Reading a nanobody interface with a DUF2004 protein

The starting design is a nanobody modelled against a DUF2004 domain-containing protein from Clostridiaceae.

Target: MLDKNTIIQNLQNEGLDEIDEIEYDDEDVIVLNFFYTFDETELDAARQFANDNAEEEKTEDEWYEECFLPYLTDMAADNIKDIVDEIGEKFDLEGEFILYEMDRDYHDQCECILVLTKKGKDVDIEQILEEIEQ

Starting binder: EVQLVESGGGLVQPGRSLTLSCAASGSTSSLPLMGWYRQAPGKQRELVAAIDGESTDYADSVKGRFTISRDNAKNSIYLQMNSLRPEDTALYYCARIRLFFRRADYWGQGTQVTVSS

The predicted pose of the binder on its target:
């Protein structure tokens, strides 16, 4: 039986925000919905990347959609993966996650769904989400 | 923690207009998806209008009459209600909505709209 409260506390300690557990009928599976919140250093890095890589003729839309938001998404994905791998080693789990698309006007956070399972359990995050949706 | 405060409800005659306001305060964690719900007496709460960034969506019963909008500077959303009908009578709620299954996770207290002669 997985210690859900301890796992969630560890994820919070790593900086993941507003973590909700979604009920799922399998004691070896934990489904979490949360946010990755960018700090000012991360936002400034994304702005600098977009400034350096946007062509002079690019519109504000292209600056956001082709440079700024993809940078933030990749950074969040990389950081979440590191957190999930660390938790996986500590609790003998495997994790798979999905990030939602970001909006340029609401880029302070990235919403995520994480599925954690015991190592060796064969799970499909898309199937799990489909079953919860019913 | 997010707090949502609705205002602008009241008693109006059919065919008239009202504007509802919802001010969000507290945590700076904002979501792109917010909406208005309503609950008429004896009925379940239903989504009336949602705004996702610049995209909007409406219940069929209010399309063409209601308009949702957002003012990011005031951290507020609005519902312009035109051509009001008696069946629009309900308690109207503002909600913050997660993208995950479009689940509302914060609600206001509601503001009453009554449309009658």
């Amino acid at each position: 039986m997985l210690d859900k409260n301890t796992i969630i506390q560890n994820l919070q300690n790593e900086g993941l925000d507003e973590i909700d557990e979604i009920e799922y009928d399998d004691e070896d599976v934990i489904v979490l919905n949360f946010f990755y919140t960018f700090d000012e250093t991360e936002l400034d890095a994304a702005r600098q990347f977009a400034n350096d890589n946007a062509e002079e003729e690019k519109t504000e839309d292209e600056w956001y959609e082709e440079c700024f938001l993809p940078y933030l998404t990749d950074m969040a994905a990389d950081n979440i993966k590191d957190i999930v791998d660390e938790i996986g080693e500590k609790f003998d789990l495997e994790g798979e996650f999905i990030l939602y698309e970001m909006d340029r006007d609401y880029h302070d956070q990235c919403e995520c769904i994480l599925v954690l399972t015991k190592k060796g359990k064969d799970v499909d995050i898309e199937q799990i989400l489909e079953e919860i949706e019913q | 923690e997010v707090q949502l405060v609705e205002s602008g409800g009241g008693l109006v005659q059919p065919g008239r207009s009202l504007t509802l306001s919802c001010a969000a305060s507290g945590s700076t964690s904002s979501l792109p998806l917010m909406g208005w719900y309503r609950q008429a007496p004896g009925k379940q709460r239903e989504l009336v209008a949602a705004i996702d960034g610049e995209s909007t969506d409406y219940a069929d019963s209010v399309k063409g009459r209601f308009t949702i909008s957002r003012d990011n500077a005031k951290n507020s959303i609005y519902l312009q209600m035109n051509s009001l009908r008696p069946e629009d009578t309900a308690l109207y709620y503002c909600a913050r909505i997660r993208l995950f299954f479009r689940r509302a996770d914060y609600w206001g207290q509601g503001t009453q709209v009554t449309v009658s002669s």

Numbering is sequential along each chain, with no antibody scheme. The binder's CDR3 loop lies across the target's strands. Its Arg96 and Arg98 form salt bridges with target Glu18, and its Arg103 pairs with target Asp20. Binder Leu99 and Phe100 make backbone hydrogen bonds to target Glu111, while binder Phe101 reaches a helix. Binder Pro32, in CDR1, joins framework residues Arg70 and Asn72 around target Tyr106.

All structures and outcomes here are computed rather than measured, so real binding may differ. Each round mutates the working design, the best so far.

1. Q: Does the P32H, R98V variant gain or lose affinity relative to the starting design? A: It is predicted to lose a great deal. Binder Pro32 rests on target Tyr106, and binder Arg98 engages target Glu18, Asn33 and Phe35. The variant cannot be placed reliably, so its contacts are unknown, and either mutation could be responsible. Neither is kept.

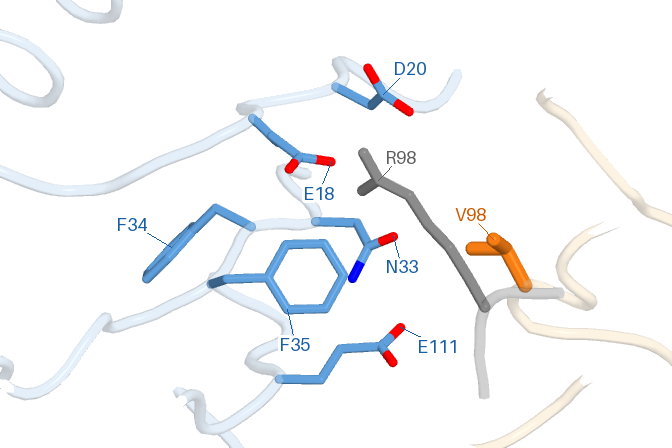
R98V laid onto the earlier pose, with the old side chain gray, the new one orange and target residues, including Glu18, Asn33 and Phe35, blue. Only one of the repeated predictions is pictured each time, with dashes for its possible hydrogen bonds; the text follows the consensus of the predictions, so the two can differ.

2. Q: Does the L99W, R103N variant bind more tightly than the working design? A: No, predicted binding is weaker, and both are dropped. Tryptophan may crowd the spot where leucine meets target Tyr100 and Glu111, and neutral asparagine cannot form a salt bridge with target Asp20. Without a dependable pose, both explanations are tentative.

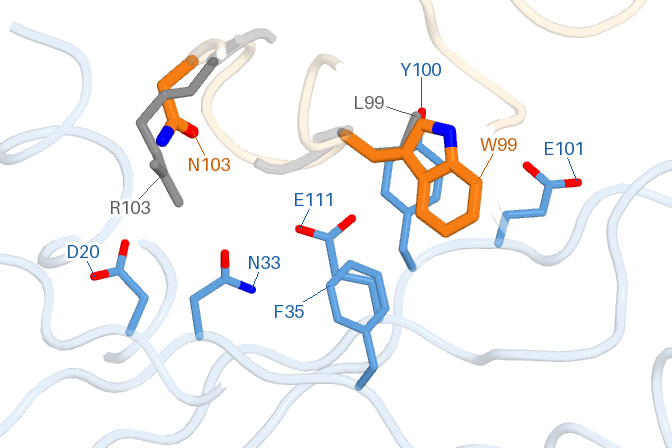
L99W and R103N with target Asp20, Tyr100 and Glu111.

3. Q: How would R103T alone change engagement with the target? A: It weakens predicted engagement and is set aside. The pose is again uncertain, but this mutation isolates binder Arg103. Threonine is short and uncharged, so losing the salt bridge to target Asp20 is a likely cost.

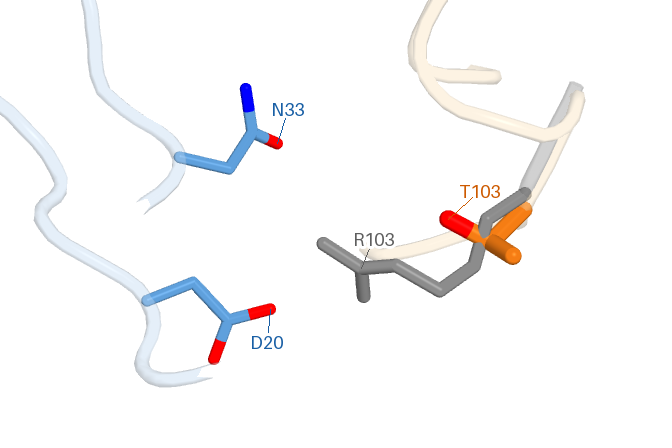
R103T with target Asp20 and Asn33.

4. Q: Do S30N and F100V together raise or lower affinity? A: They raise predicted affinity greatly, and both enter the working design. Binder Asn30 settles against target Tyr106, which serine only grazes. Binder Val100 gives up target Ile22 and Leu129 but packs against target Tyr100 and Glu111, keeping its backbone hydrogen bond. Binder Phe101 picks up target Ile22, and binder Arg103 bonds to target Asn33. Neither mutation can claim the gain alone.

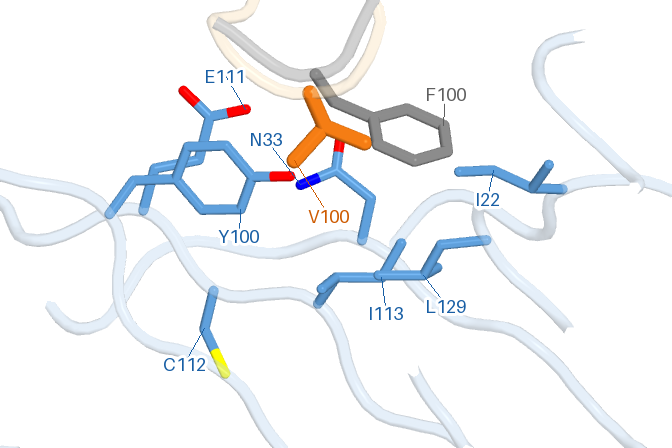
F100V with target Ile22, Asn33, Tyr100, Glu111 and Ile113.

5. Q: Does a binder carrying S29D and Y106I hold the target more tightly? A: No, predicted binding is essentially unchanged, and neither is adopted. Binder Ser29 and the binder's own Tyr106 only brush the target, and isoleucine finds no lasting contact. Binder Asp29 approaches the like charge of target Asp108, a cost perhaps offset by new contacts between binder Asn30 and target Gln109.

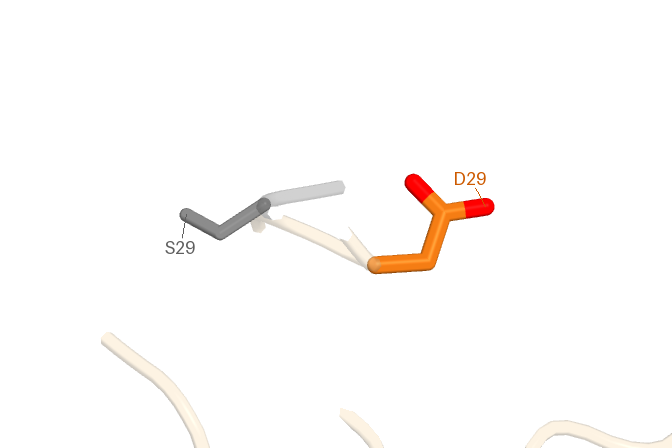
S29D, with the old binder laid onto the new pose and no target residue near enough to draw.

6. Q: What would P32G do to engagement? A: It weakens modelled engagement, so proline stays. The proline ring lies against target Tyr106, whereas glycine, with no side chain, hardly reaches it. Binder Arg98 also loses its salt bridge to target Glu18, although binder Tyr106 gains a hydrogen bond there.

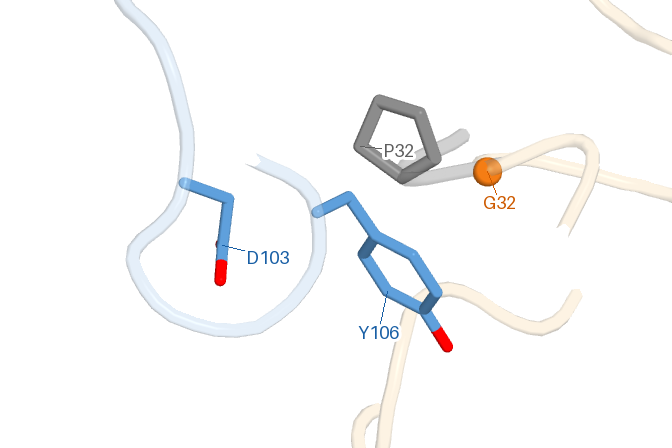
P32G with target Asp103 and Tyr106.

7. Q: Does the L31H variant lose or gain affinity? A: It gains predicted affinity and becomes the working design. Binder Leu31 only skims target Tyr106, while histidine packs against target Phe35, plausibly because a flat ring suits that aromatic surface. Binder Glu1, through its backbone, and binder Thr28 also gain hydrogen bonds to target Glu18.

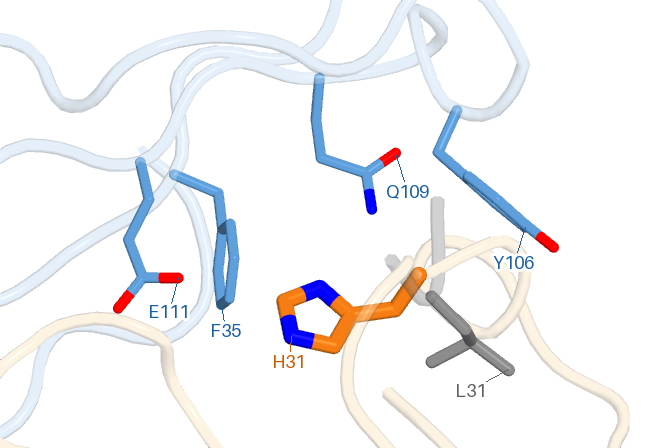
L31H with target Phe35 and Tyr106.

8. Q: Is binding tighter with V100N and R103V? A: No, it is predicted to be far weaker, and both are discarded. No reliable pose emerges. Polar asparagine may be a poor substitute for valine against target Ile113, and valine at binder position 103 has no charge to offer target Asp20. Their separate costs are unknown.

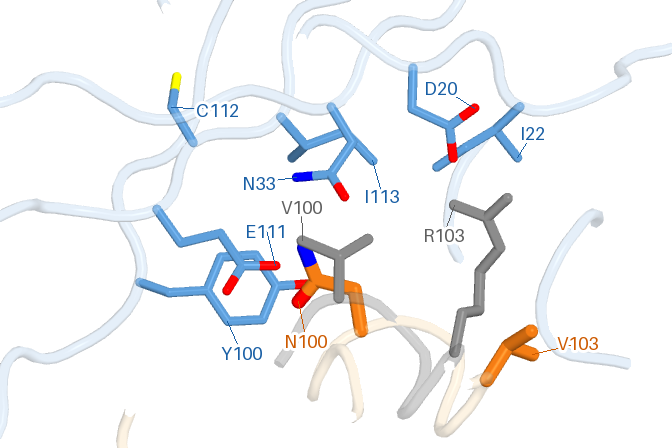
V100N and R103V laid onto the earlier pose, with target Asp20, Asn33 and Ile113.

9. Q: How would R96L alter engagement? A: It sharply weakens predicted engagement and is not kept. Binder Arg96 pairs with target Glu18 and leans on target Phe35, while the shorter, neutral leucine holds neither. The hydrogen bonds from binder Glu1 and Thr28 to target Glu18 also disappear, though binder Asn30 forms one.

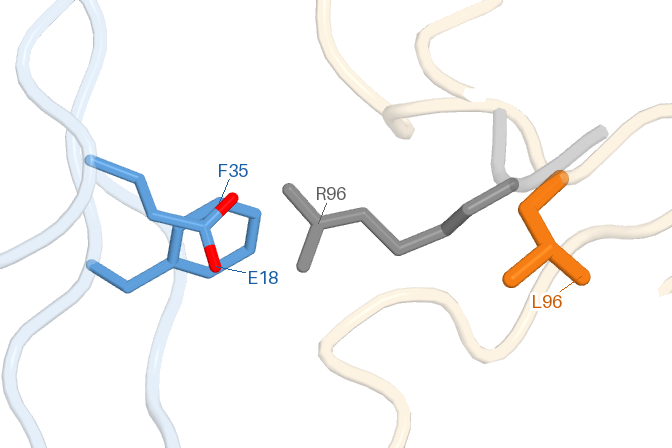
R96L with target Glu18 and Phe35.

10. Q: Is affinity gained or lost with V100F? A: Predicted affinity falls, so valine remains. Phenylalanine keeps the backbone hydrogen bond but trades packing against target Glu111 for target Ile22, and binder Phe101 loses target Leu129. The two neighbouring rings may compete for room in this arrangement.

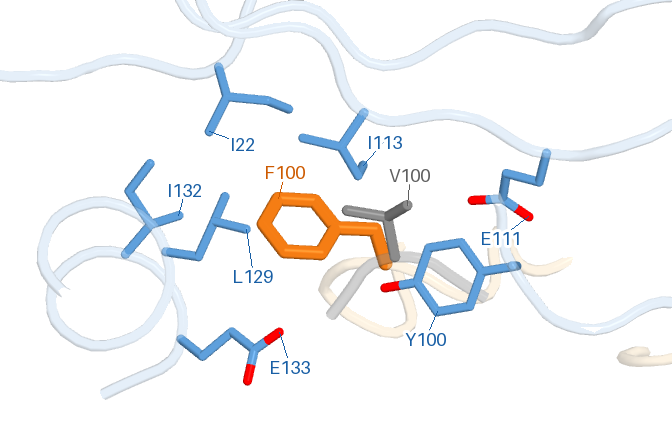
V100F with target Ile22, Tyr100, Ile113 and Leu129.

11. Q: Does the P32R, V100F variant bind more tightly than the working design? A: Yes, tighter binding is predicted, and both are carried forward. Binder Arg32 retains proline's contact with target Tyr106, adds target Tyr100 and Asp103, and hydrogen-bonds to the backbone of target Glu101. A long, positive side chain plausibly suits this acidic loop. Binder Phe100 now reaches target Ile98, Leu99 and Cys112, which valine does not. Since V100F alone is unfavorable, P32R makes the difference, perhaps partly by letting the ring sit differently.

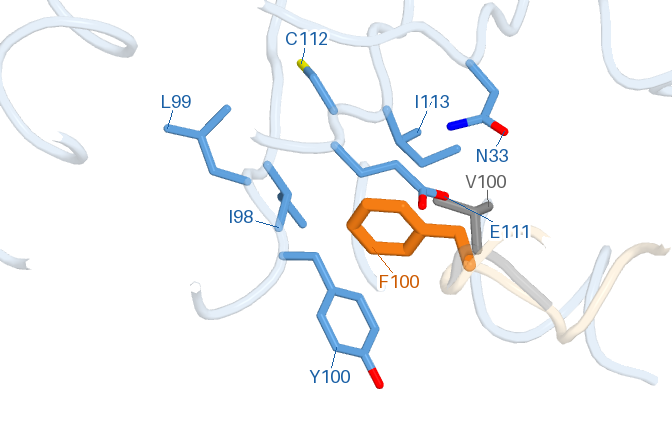
V100F with target Ile98, Leu99, Tyr100, Cys112 and Ile113.

12. Q: How would R98K affect engagement? A: It greatly weakens computed engagement, so arginine stays. Lysine preserves the charge, but the salt bridge moves from target Glu18 to Asp20, and the bond to the backbone of target Asn33 goes. Binder Arg32 loses target Tyr100, and binder Phe100 slips from target Ile98 and Leu99 toward Ile22. Arginine's branched tip may help hold this particular arrangement.

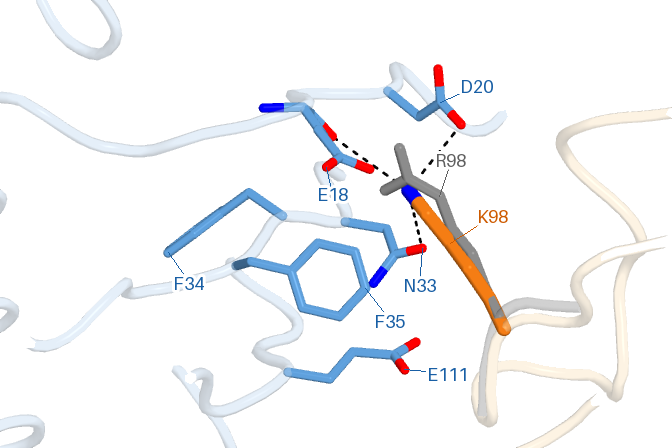
R98K with target Glu18, Asp20, Asn33 and Phe35.

13. Q: Does the N30I, R32F variant gain or lose affinity? A: A large loss is predicted, and neither mutation is kept. Binder Ile30 lacks asparagine's contact with target Phe35. Binder Phe32 retains only target Tyr106, and its ring cannot donate arginine's hydrogen bond. Binder Phe100 again leaves target Ile98 and Leu99. Both mutations may contribute.

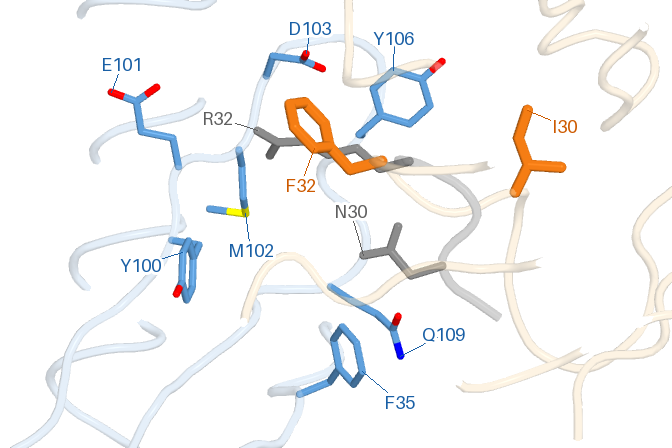
R32F and N30I with target Phe35, Glu101, Asp103 and Tyr106.

14. Q: Do L99M and F100I tighten binding? A: No, modelled binding is much weaker, and the working design stands. Methionine keeps leucine's partners, but isoleucine misses target Ile98, Leu99 and Cys112. Both backbone hydrogen bonds survive, suggesting that side-chain fit matters, though neither mutation is tested alone. Binder Glu54 also comes near the like charge of target Asp105.

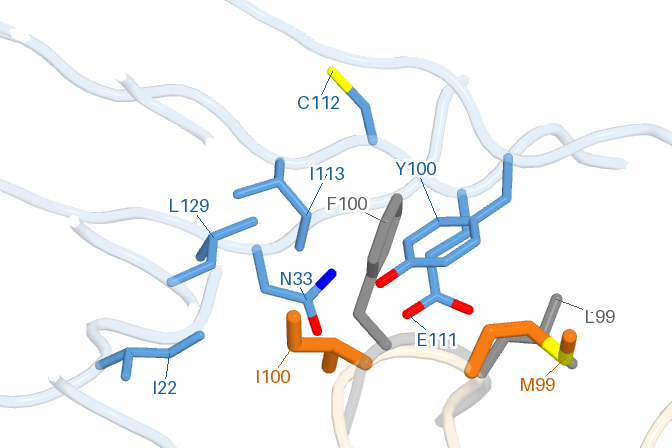
F100I and L99M with target Asn33, Tyr100, Glu111 and Ile113.

15. Q: How would D57T with F101G change engagement? A: The pair weakens predicted engagement and is dropped. Binder position 57 has no stable target contact either way. Binder Phe101 covers target Ile22, Ile113, Leu129, Ile132 and Glu133, all of which glycine gives up. Losing that mostly hydrophobic packing is the likelier cause, even though binder Phe100 picks up some of it.

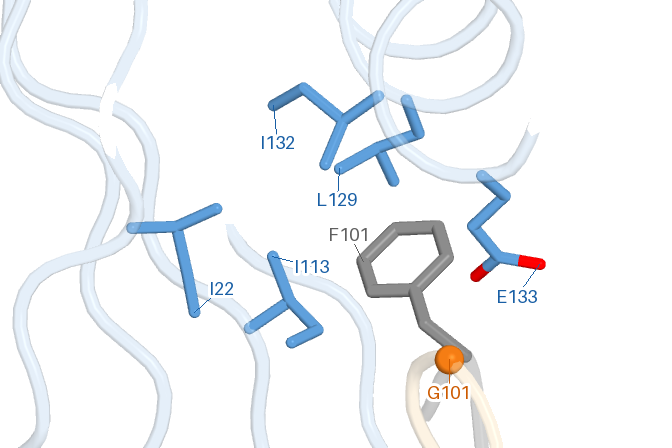
F101G with target Ile22, Ile113, Leu129, Ile132 and Glu133.

16. Q: Does affinity rise or fall with R96I and R98K together? A: Neither gain nor loss is predicted, so the working design is retained. Binder Ile96 only grazes target Glu18 and Phe35, and neither position keeps its salt bridge. Binder Lys98 packs along target Asn33 to Phe35, while binder Val2, Ser29 and Asn30 gain contacts. These may compensate, but the contacts do not clearly explain why the pair fares so much better than R98K alone.

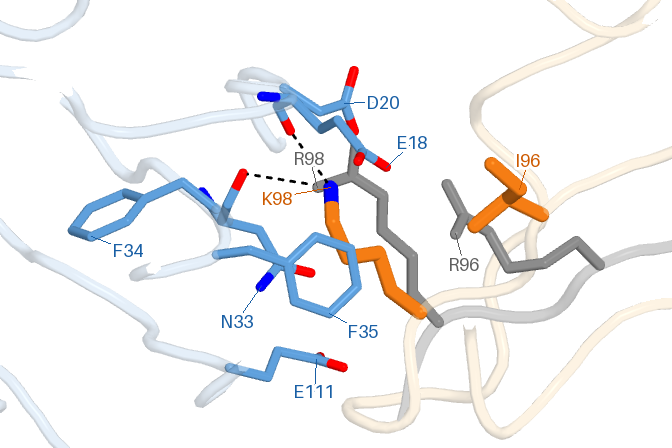
R98K and R96I with target Glu18, Asn33, Phe34 and Phe35.

17. Q: Does the N30S, F101G variant bind more tightly? A: No, weaker binding is expected, and neither is adopted. Binder Ser30 loses asparagine's hold on target Phe35, and binder Gly101 keeps only a faint touch on target Glu133. The resemblance to round 15 points to the missing ring, although F101G is never tested alone.

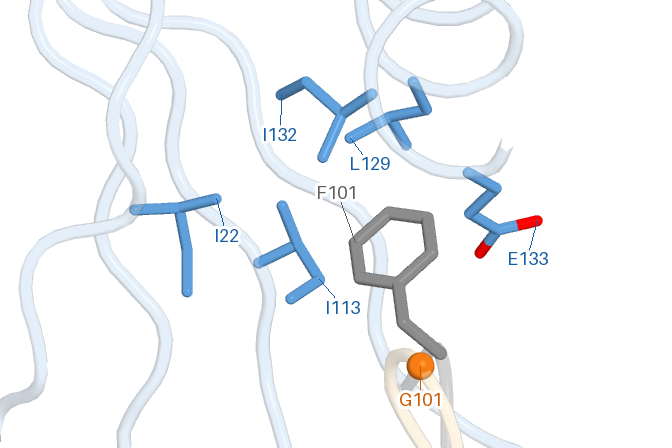
F101G beside target Ile22, Leu129, Ile132 and Glu133.

The best design overall comes from round 11. It carries S30N, L31H and P32R, with binder position 100 back at phenylalanine. Its interface is modelled with confidence, and its predicted binding is far better than that of the start.

Final binder: EVQLVESGGGLVQPGRSLTLSCAASGSTSNHRLMGWYRQAPGKQRELVAAIDGESTDYADSVKGRFTISRDNAKNSIYLQMNSLRPEDTALYYCARIRLFFRRADYWGQGTQVTVSS

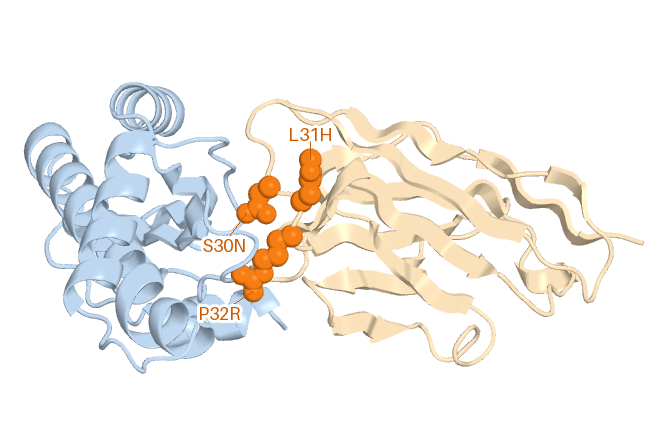
The final complex, with the target pale blue, the binder pale orange and side chains that differ from the start as orange spheres.

For this target, the predictions favor positive charges flanking a hydrophobic CDR3 tip. Binder Arg96, Arg98 and Arg103 meet target Glu18 and Asp20. Binder Leu99 and Phe100 combine packing with backbone bonds to target Glu111, and binder Phe101 covers the patch around target Leu129 and Ile132. Binder position 100 depends on context: valine is preferred alongside Pro32, while the best design pairs phenylalanine with Arg32. In CDR1, the predictions favor histidine at 31 and arginine at 32, the latter reaching the target loop from Tyr100 to Tyr106. Support for binder Asn30 comes only from paired mutations.

The predictions discourage glycine at binder positions 32 and 101, removing the charge at 103, and replacing Arg96 or Arg98 singly. Because one joint replacement of those two arginines is tolerated, each combination is best judged as a whole.